The target is a LacI family DNA-binding transcriptional regulator from Woeseia sp., or one domain of it: MISNSPTSDATLSDVAERAGVSIKTASRVVNNEEHVRPTTRAQVLAAVVALNYRPNEYARYLASRRSSHRP

The starting binder is a nanobody: QVQLVESGGGSVQAGGSLRLSCAASGYIDSILAIAWFRQAPGKGDERVAVILKDDGTTNYADSVKGRFTISQDNAKNTVYLQMNSLKPEDTALYYCASYQIVRGGLLLNNWGQGTQVTVSS

The site centres on a helical stretch of the target bearing Ala42, Leu45, Ala46, Val49 and Ala50. Beside this nonpolar patch lie the target's polar Asn32, Arg41 and Asn52. Numbering is sequential along each chain and follows no antibody scheme.

Every structure and binding outcome here comes from computation, not experiment. Each variant carries one binder mutation and is compared with the parent sequence, the best design up to that point.

## Variant 1

Binder Tyr99, in CDR3, rests against target Val49. What does mutating tyrosine 99 to serine do to target engagement?

Prediction: Probably weaker engagement. No reliable binding pose emerges. Serine may be too small and polar to replace the ring against valine.

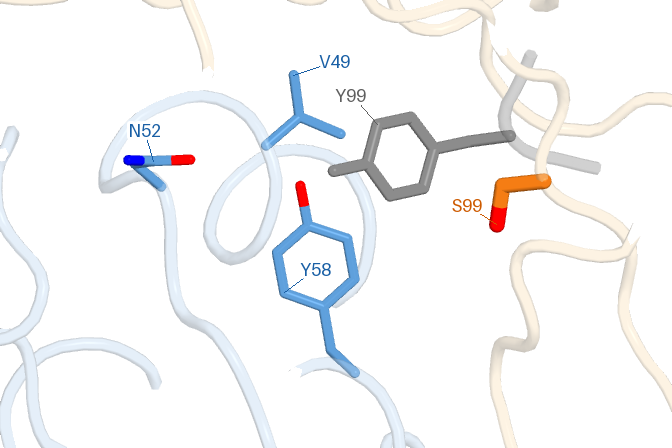
Tyrosine 99 to serine, with the old side chain gray, the new one orange, and target Val49, Asn52 and Tyr58 blue. Each close-up shows one of several predicted models, with close polar atoms joined by dashes; only those that persist from model to model count as bonds in the text.

## Variant 2

Binder Leu106, in CDR3, also lies against target Val49. Does mutating leucine 106 to arginine reduce the hold on the target?

Prediction: No, the hold is about the same. The binder shifts, Arg106 grazes target Asn32, and binder Gly104 loses its backbone hydrogen bond to target Arg41. Binder Leu107 takes over the Val49 contact, which may compensate. The mutation is not kept.

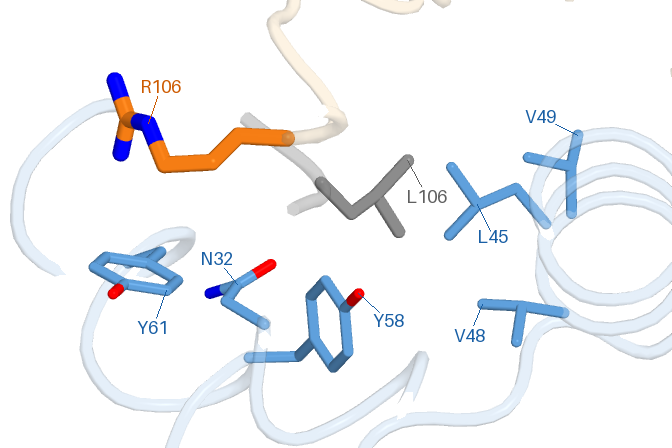
Leucine 106 to arginine, with target Asn32, Leu45, Val49 and Tyr58.

## Variant 3

Would mutating tyrosine 99 to glycine, removing the side chain that meets target Val49, tighten or loosen the grip?

Prediction: Loosen it. The binder cannot be placed with confidence. Glycine leaves nothing to cover the valine and may also make the base of CDR3 too flexible.

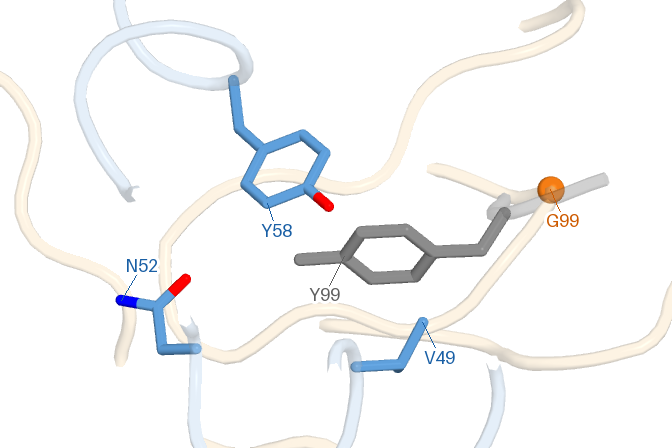
Tyrosine 99 to glycine, overlaid on the parent's pose, with target Val49, Asn52 and Tyr58.

## Variant 4

Binder Leu52, in CDR2, sits against target Ala46 and Ala50. Is binding better after mutating leucine 52 to tyrosine, or not?

Prediction: It is worse, with no dependable pose. Alanines let a partner come close to a helix, so there may be too little room for a rigid aromatic ring.

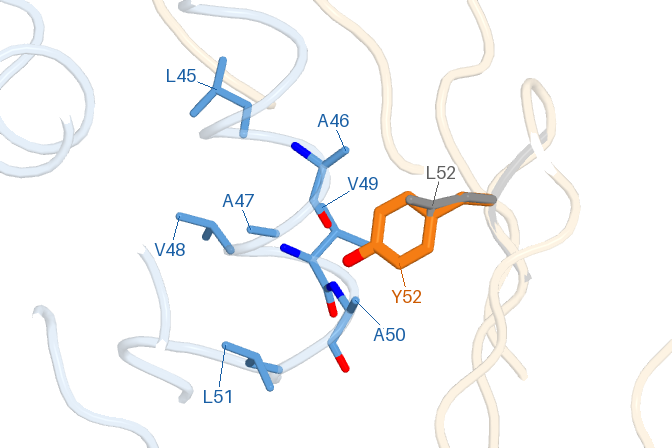
Leucine 52 to tyrosine, overlaid on the parent's pose, with target Ala46, Val49 and Ala50.

## Variant 5

Binder Gly105, in CDR3, only brushes target Asn32 and Leu45. After mutating glycine 105 to glutamine, does the binder attach better?

Prediction: Yes, far better, and this becomes the parent sequence. Gln105 itself only skims target Leu45. Binder Leu106 gains packing against Leu45, while binder Gly104 loses its backbone hydrogen bond to target Arg41. These contacts hardly explain so large a gain, though replacing a flexible glycine may steady the loop.

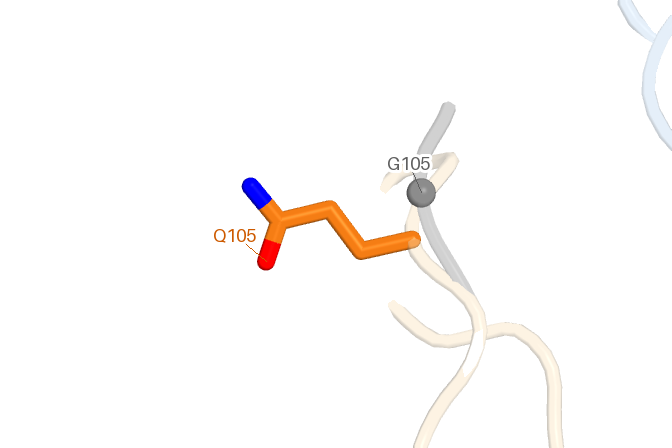
Glycine 105 to glutamine, with no target residue near enough to draw.

## Variant 6

Binder Asn59, in CDR2, hydrogen-bonds to the backbone of target Ala50. How does mutating asparagine 59 to tyrosine affect engagement?

Prediction: Probably much weaker engagement. Tyr59 hydrogen-bonds to target Arg18 and lies against both Arg18 and Ala50. However, the pose moves, and binder Leu32, Leu52 and Leu108 lose their packing with target Ala46, Ala50 and Ala59, respectively. Accommodating the ring seems to cost more than its new contacts return.

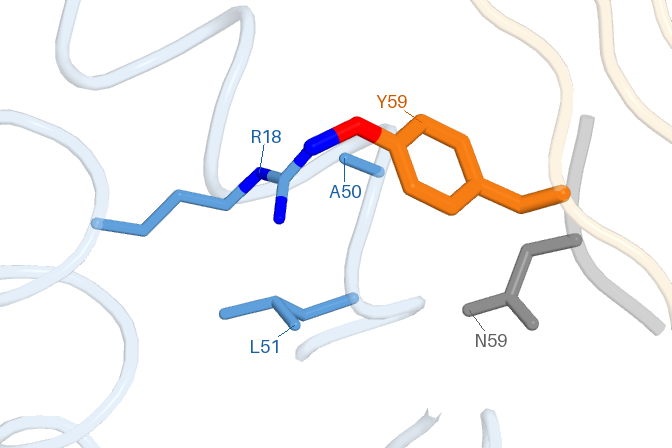
Asparagine 59 to tyrosine, with target Arg18, Ala50 and Leu51.

## Variant 7

Binder Gly104, in CDR3, now makes only glancing contact with target Arg41 and Leu45. Does mutating glycine 104 to threonine reduce the hold?

Prediction: No, the hold becomes firmer, and the mutation joins Gln105 in the parent sequence. In a shifted pose, Thr104 hydrogen-bonds to the backbone of target Asn32 and nestles against Asn32, Glu34 and Arg41. Binder Arg103 gains a salt bridge with target Glu34, although binder Leu108 leaves target Ala59. Threonine probably suits this polar edge because it offers a hydroxyl for bonding and a methyl for packing.

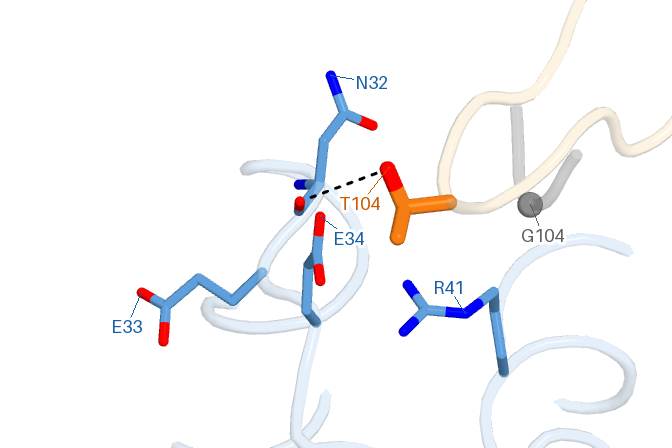
Glycine 104 to threonine, with target Asn32, Glu34 and Arg41.

## Variant 8

In the new parent sequence, binder Tyr99 still meets target Val49. Would mutating tyrosine 99 to serine now tighten or loosen the grip?

Prediction: Loosen it greatly. No convincing pose is found, which suggests that the gains elsewhere in CDR3 cannot substitute for the ring.

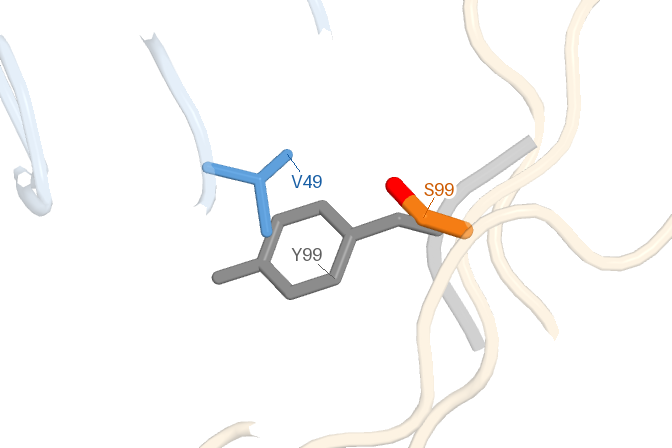
Tyrosine 99 to serine, overlaid on the parent's pose, with target Val49.

## Variant 9

Binder Asn59 retains its hydrogen bond to the backbone of target Ala50. Is binding better after mutating asparagine 59 to leucine, or not?

Prediction: Not better, but roughly unchanged, so Asn59 stays. Leu59 trades the bond for nonpolar contact with Ala50. Taken with the tyrosine result, this suggests that moderate size matters more here than the hydrogen bond.

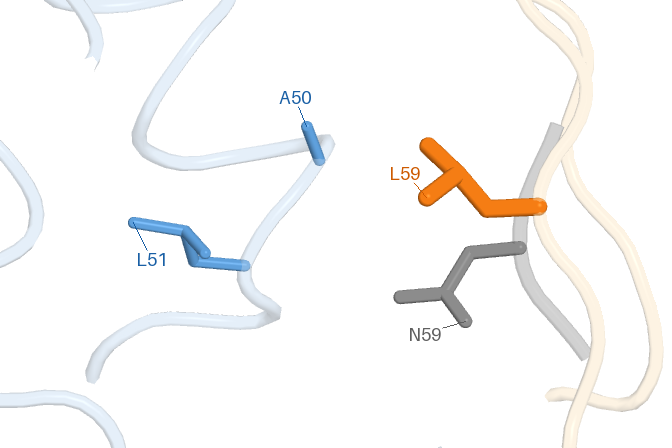
Asparagine 59 to leucine, with target Ala50 and Leu51.

## Variant 10

Binder Leu106 now fits among target Leu45, Val49 and Tyr58. After mutating leucine 106 to phenylalanine, does the binder attach better?

Prediction: No, it attaches far less well and has no reliable pose. Both side chains are hydrophobic, so shape is the likely problem: a broad, flat ring may not fit where branched leucine does.

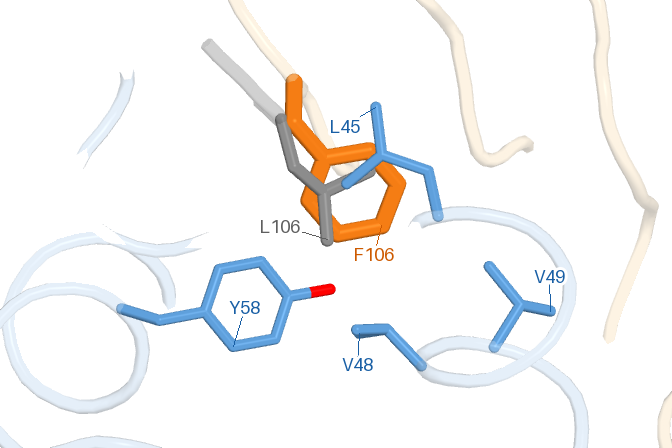
Leucine 106 to phenylalanine, with target Leu45, Val49 and Tyr58.

## Variant 11

Binder Ile101, in CDR3, presses against target Ala42 and Leu45. What follows for engagement from mutating isoleucine 101 to phenylalanine?

Prediction: Probably much weaker engagement. The complex cannot be modelled with confidence. Compact isoleucine plausibly fits close to the helix, where a ring would crowd it.

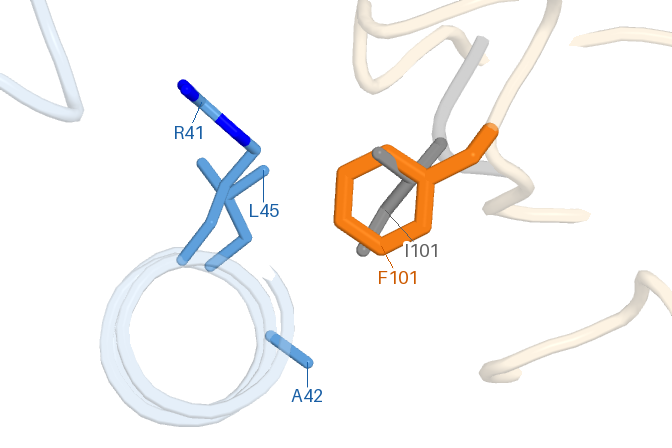
Isoleucine 101 to phenylalanine, overlaid on the parent's pose, with target Arg41, Ala42 and Leu45.

## Variant 12

Binder Thr57, in CDR2, scarcely reaches target Arg18 and Ala50. Does mutating threonine 57 to phenylalanine reduce the hold?

Prediction: No, the hold is essentially unaffected, and Thr57 stays. Phe57 packs against both target residues. This position seems to lie at the rim, where bulk fits but adds little.

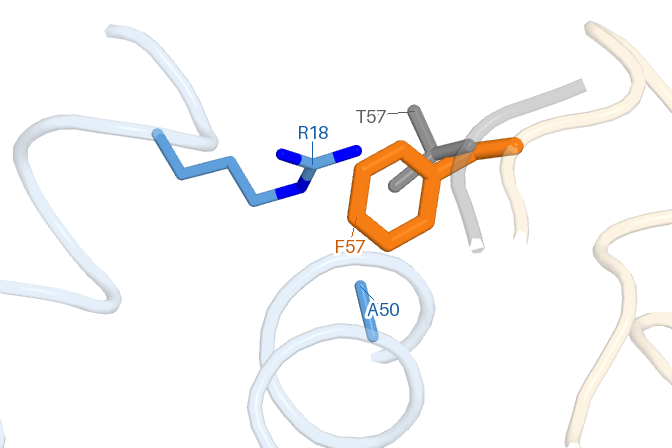
Threonine 57 to phenylalanine, with target Arg18 and Ala50.

## Variant 13

Binder Leu107, in CDR3, leans on target Tyr61. Would mutating leucine 107 to glycine tighten or loosen the grip?

Prediction: Loosen it. Gly107 makes no lasting target contact. Binder Arg103 also loses its salt bridge with target Glu34, and binder Thr104 loses its hydrogen bond and packing with target Asn32. Losses several residues away suggest that glycine unsettles the loop.

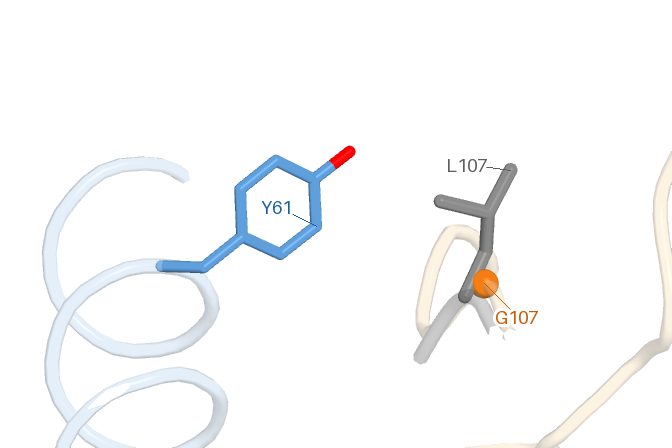
Leucine 107 to glycine, with target Tyr61.

## Variant 14

Binder Gln105 now lies against target Asn32. Is binding better after mutating glutamine 105 to serine, or not?

Prediction: It is about the same, and Gln105 stays. Serine only brushes Asn32. This fits the idea that the earlier gain owes more to replacing glycine than to glutamine's own contacts.

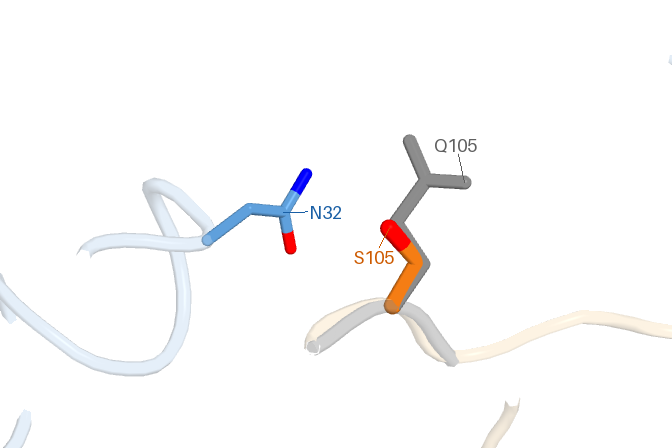
Glutamine 105 to serine, with target Asn32.

## Variant 15

Mutating leucine 107 to valine shortens the binder side chain that meets target Tyr61. Does the binder attach better?

Prediction: No, about as before, and Leu107 stays. Like glycine, valine has no persistent target contact, yet the loop's other contacts survive. The side chain may therefore matter more for loop shape than for reaching Tyr61.

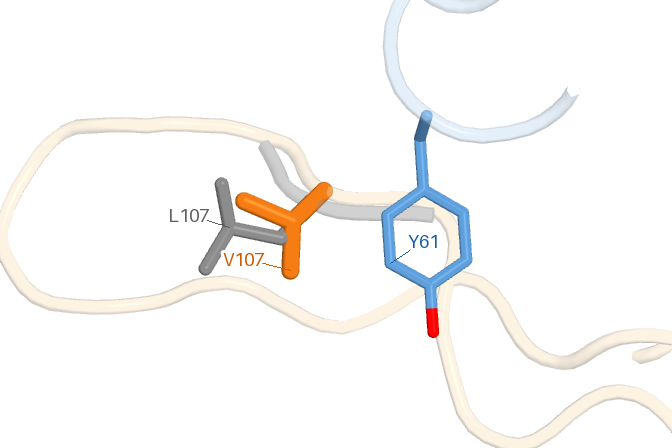
Leucine 107 to valine, with target Tyr61.

## Variant 16

Binder Tyr99 covers target Val49 with an aromatic side chain. What does mutating tyrosine 99 to methionine mean for engagement?

Prediction: Probably much weaker engagement, with no trustworthy pose. Methionine is sizeable and nonpolar, so hydrophobicity alone seems insufficient. The ring's rigid shape may be what counts.

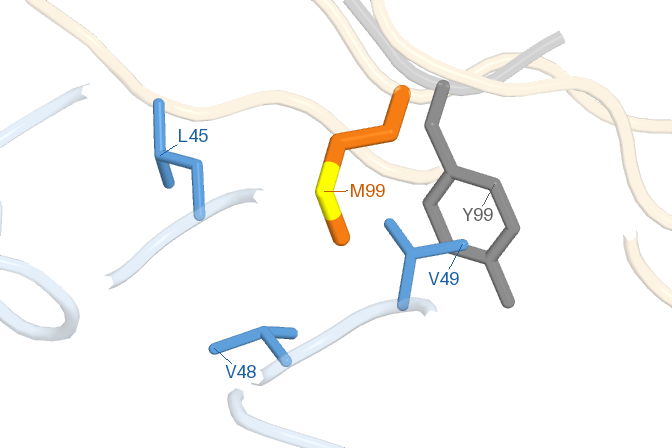
Tyrosine 99 to methionine, with target Leu45, Val48 and Val49.

## Variant 17

Binder Leu106 contacts target Leu45, Val49 and Tyr58. Does mutating leucine 106 to tryptophan reduce the hold?

Prediction: Yes, sharply, and no pose is convincing. As with phenylalanine, rigid bulk probably fits poorly. Arginine, tolerated in the starting sequence, is flexible and may be able to turn aside.

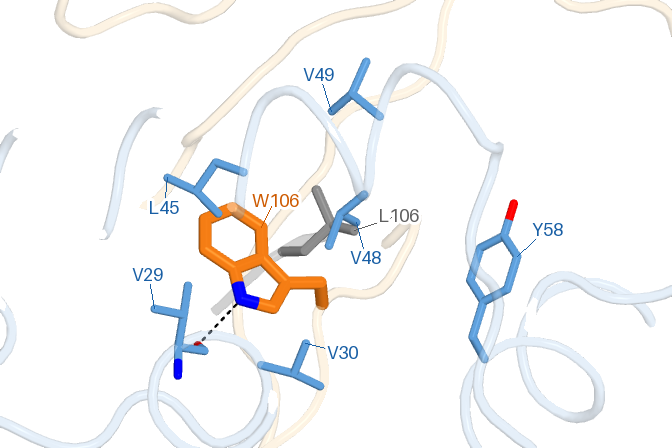
Leucine 106 to tryptophan, with target Val29, Leu45, Val49 and Tyr58.

## Variant 18

Would mutating tyrosine 99 to glutamate, replacing the ring against target Val49 with an acid, tighten or loosen the grip?

Prediction: Loosen it greatly. The binder's placement is again uncertain. Losing the ring is the likely common cause at this position, and a charge beside nonpolar valine may add to the cost.

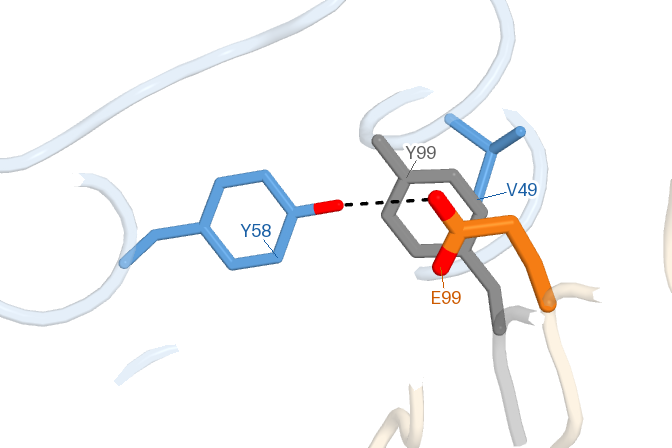
Tyrosine 99 to glutamate, with target Val49 and Tyr58.

## What this target wants

The best design is variant 7, which combines glycine 105 to glutamine with glycine 104 to threonine: QVQLVESGGGSVQAGGSLRLSCAASGYIDSILAIAWFRQAPGKGDERVAVILKDDGTTNYADSVKGRFTISQDNAKNTVYLQMNSLKPEDTALYYCASYQIVRTQLLLNNWGQGTQVTVSS

It is predicted to bind far better than the starting nanobody, with moderate confidence in the modelled interface.

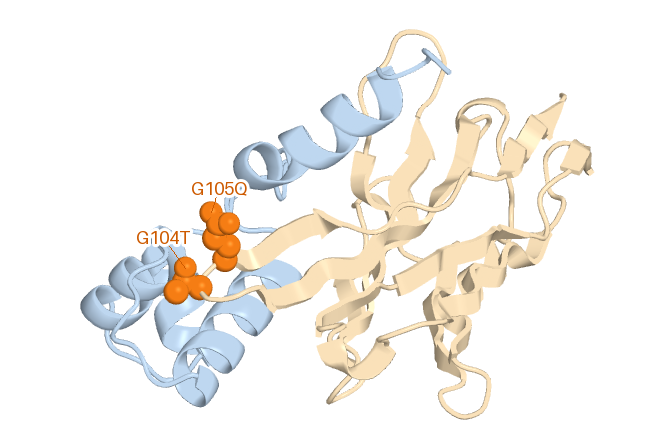
The final complex, with the target pale blue, the binder pale orange, and the mutated side chains Thr104 and Gln105 as orange spheres.

The predictions favor a closely fitted nonpolar surface against the target helix around Leu45 and Val49. On the binder, that means tyrosine at 99 and branched aliphatic side chains at Leu52, Ile101 and Leu106. At the polar edge, they favor binder Thr104 bonding to the backbone of target Asn32, with binder Arg103 pairing with target Glu34.

Other binder positions appear more forgiving: glutamine or serine serves at 105, leucine or valine at 107, asparagine or leucine at 59, and threonine or phenylalanine at 57. The predictions disfavor glycine at 104, 105 and 107, every tested replacement of Tyr99, and the aromatic rings tried at 52, 59, 101 and 106.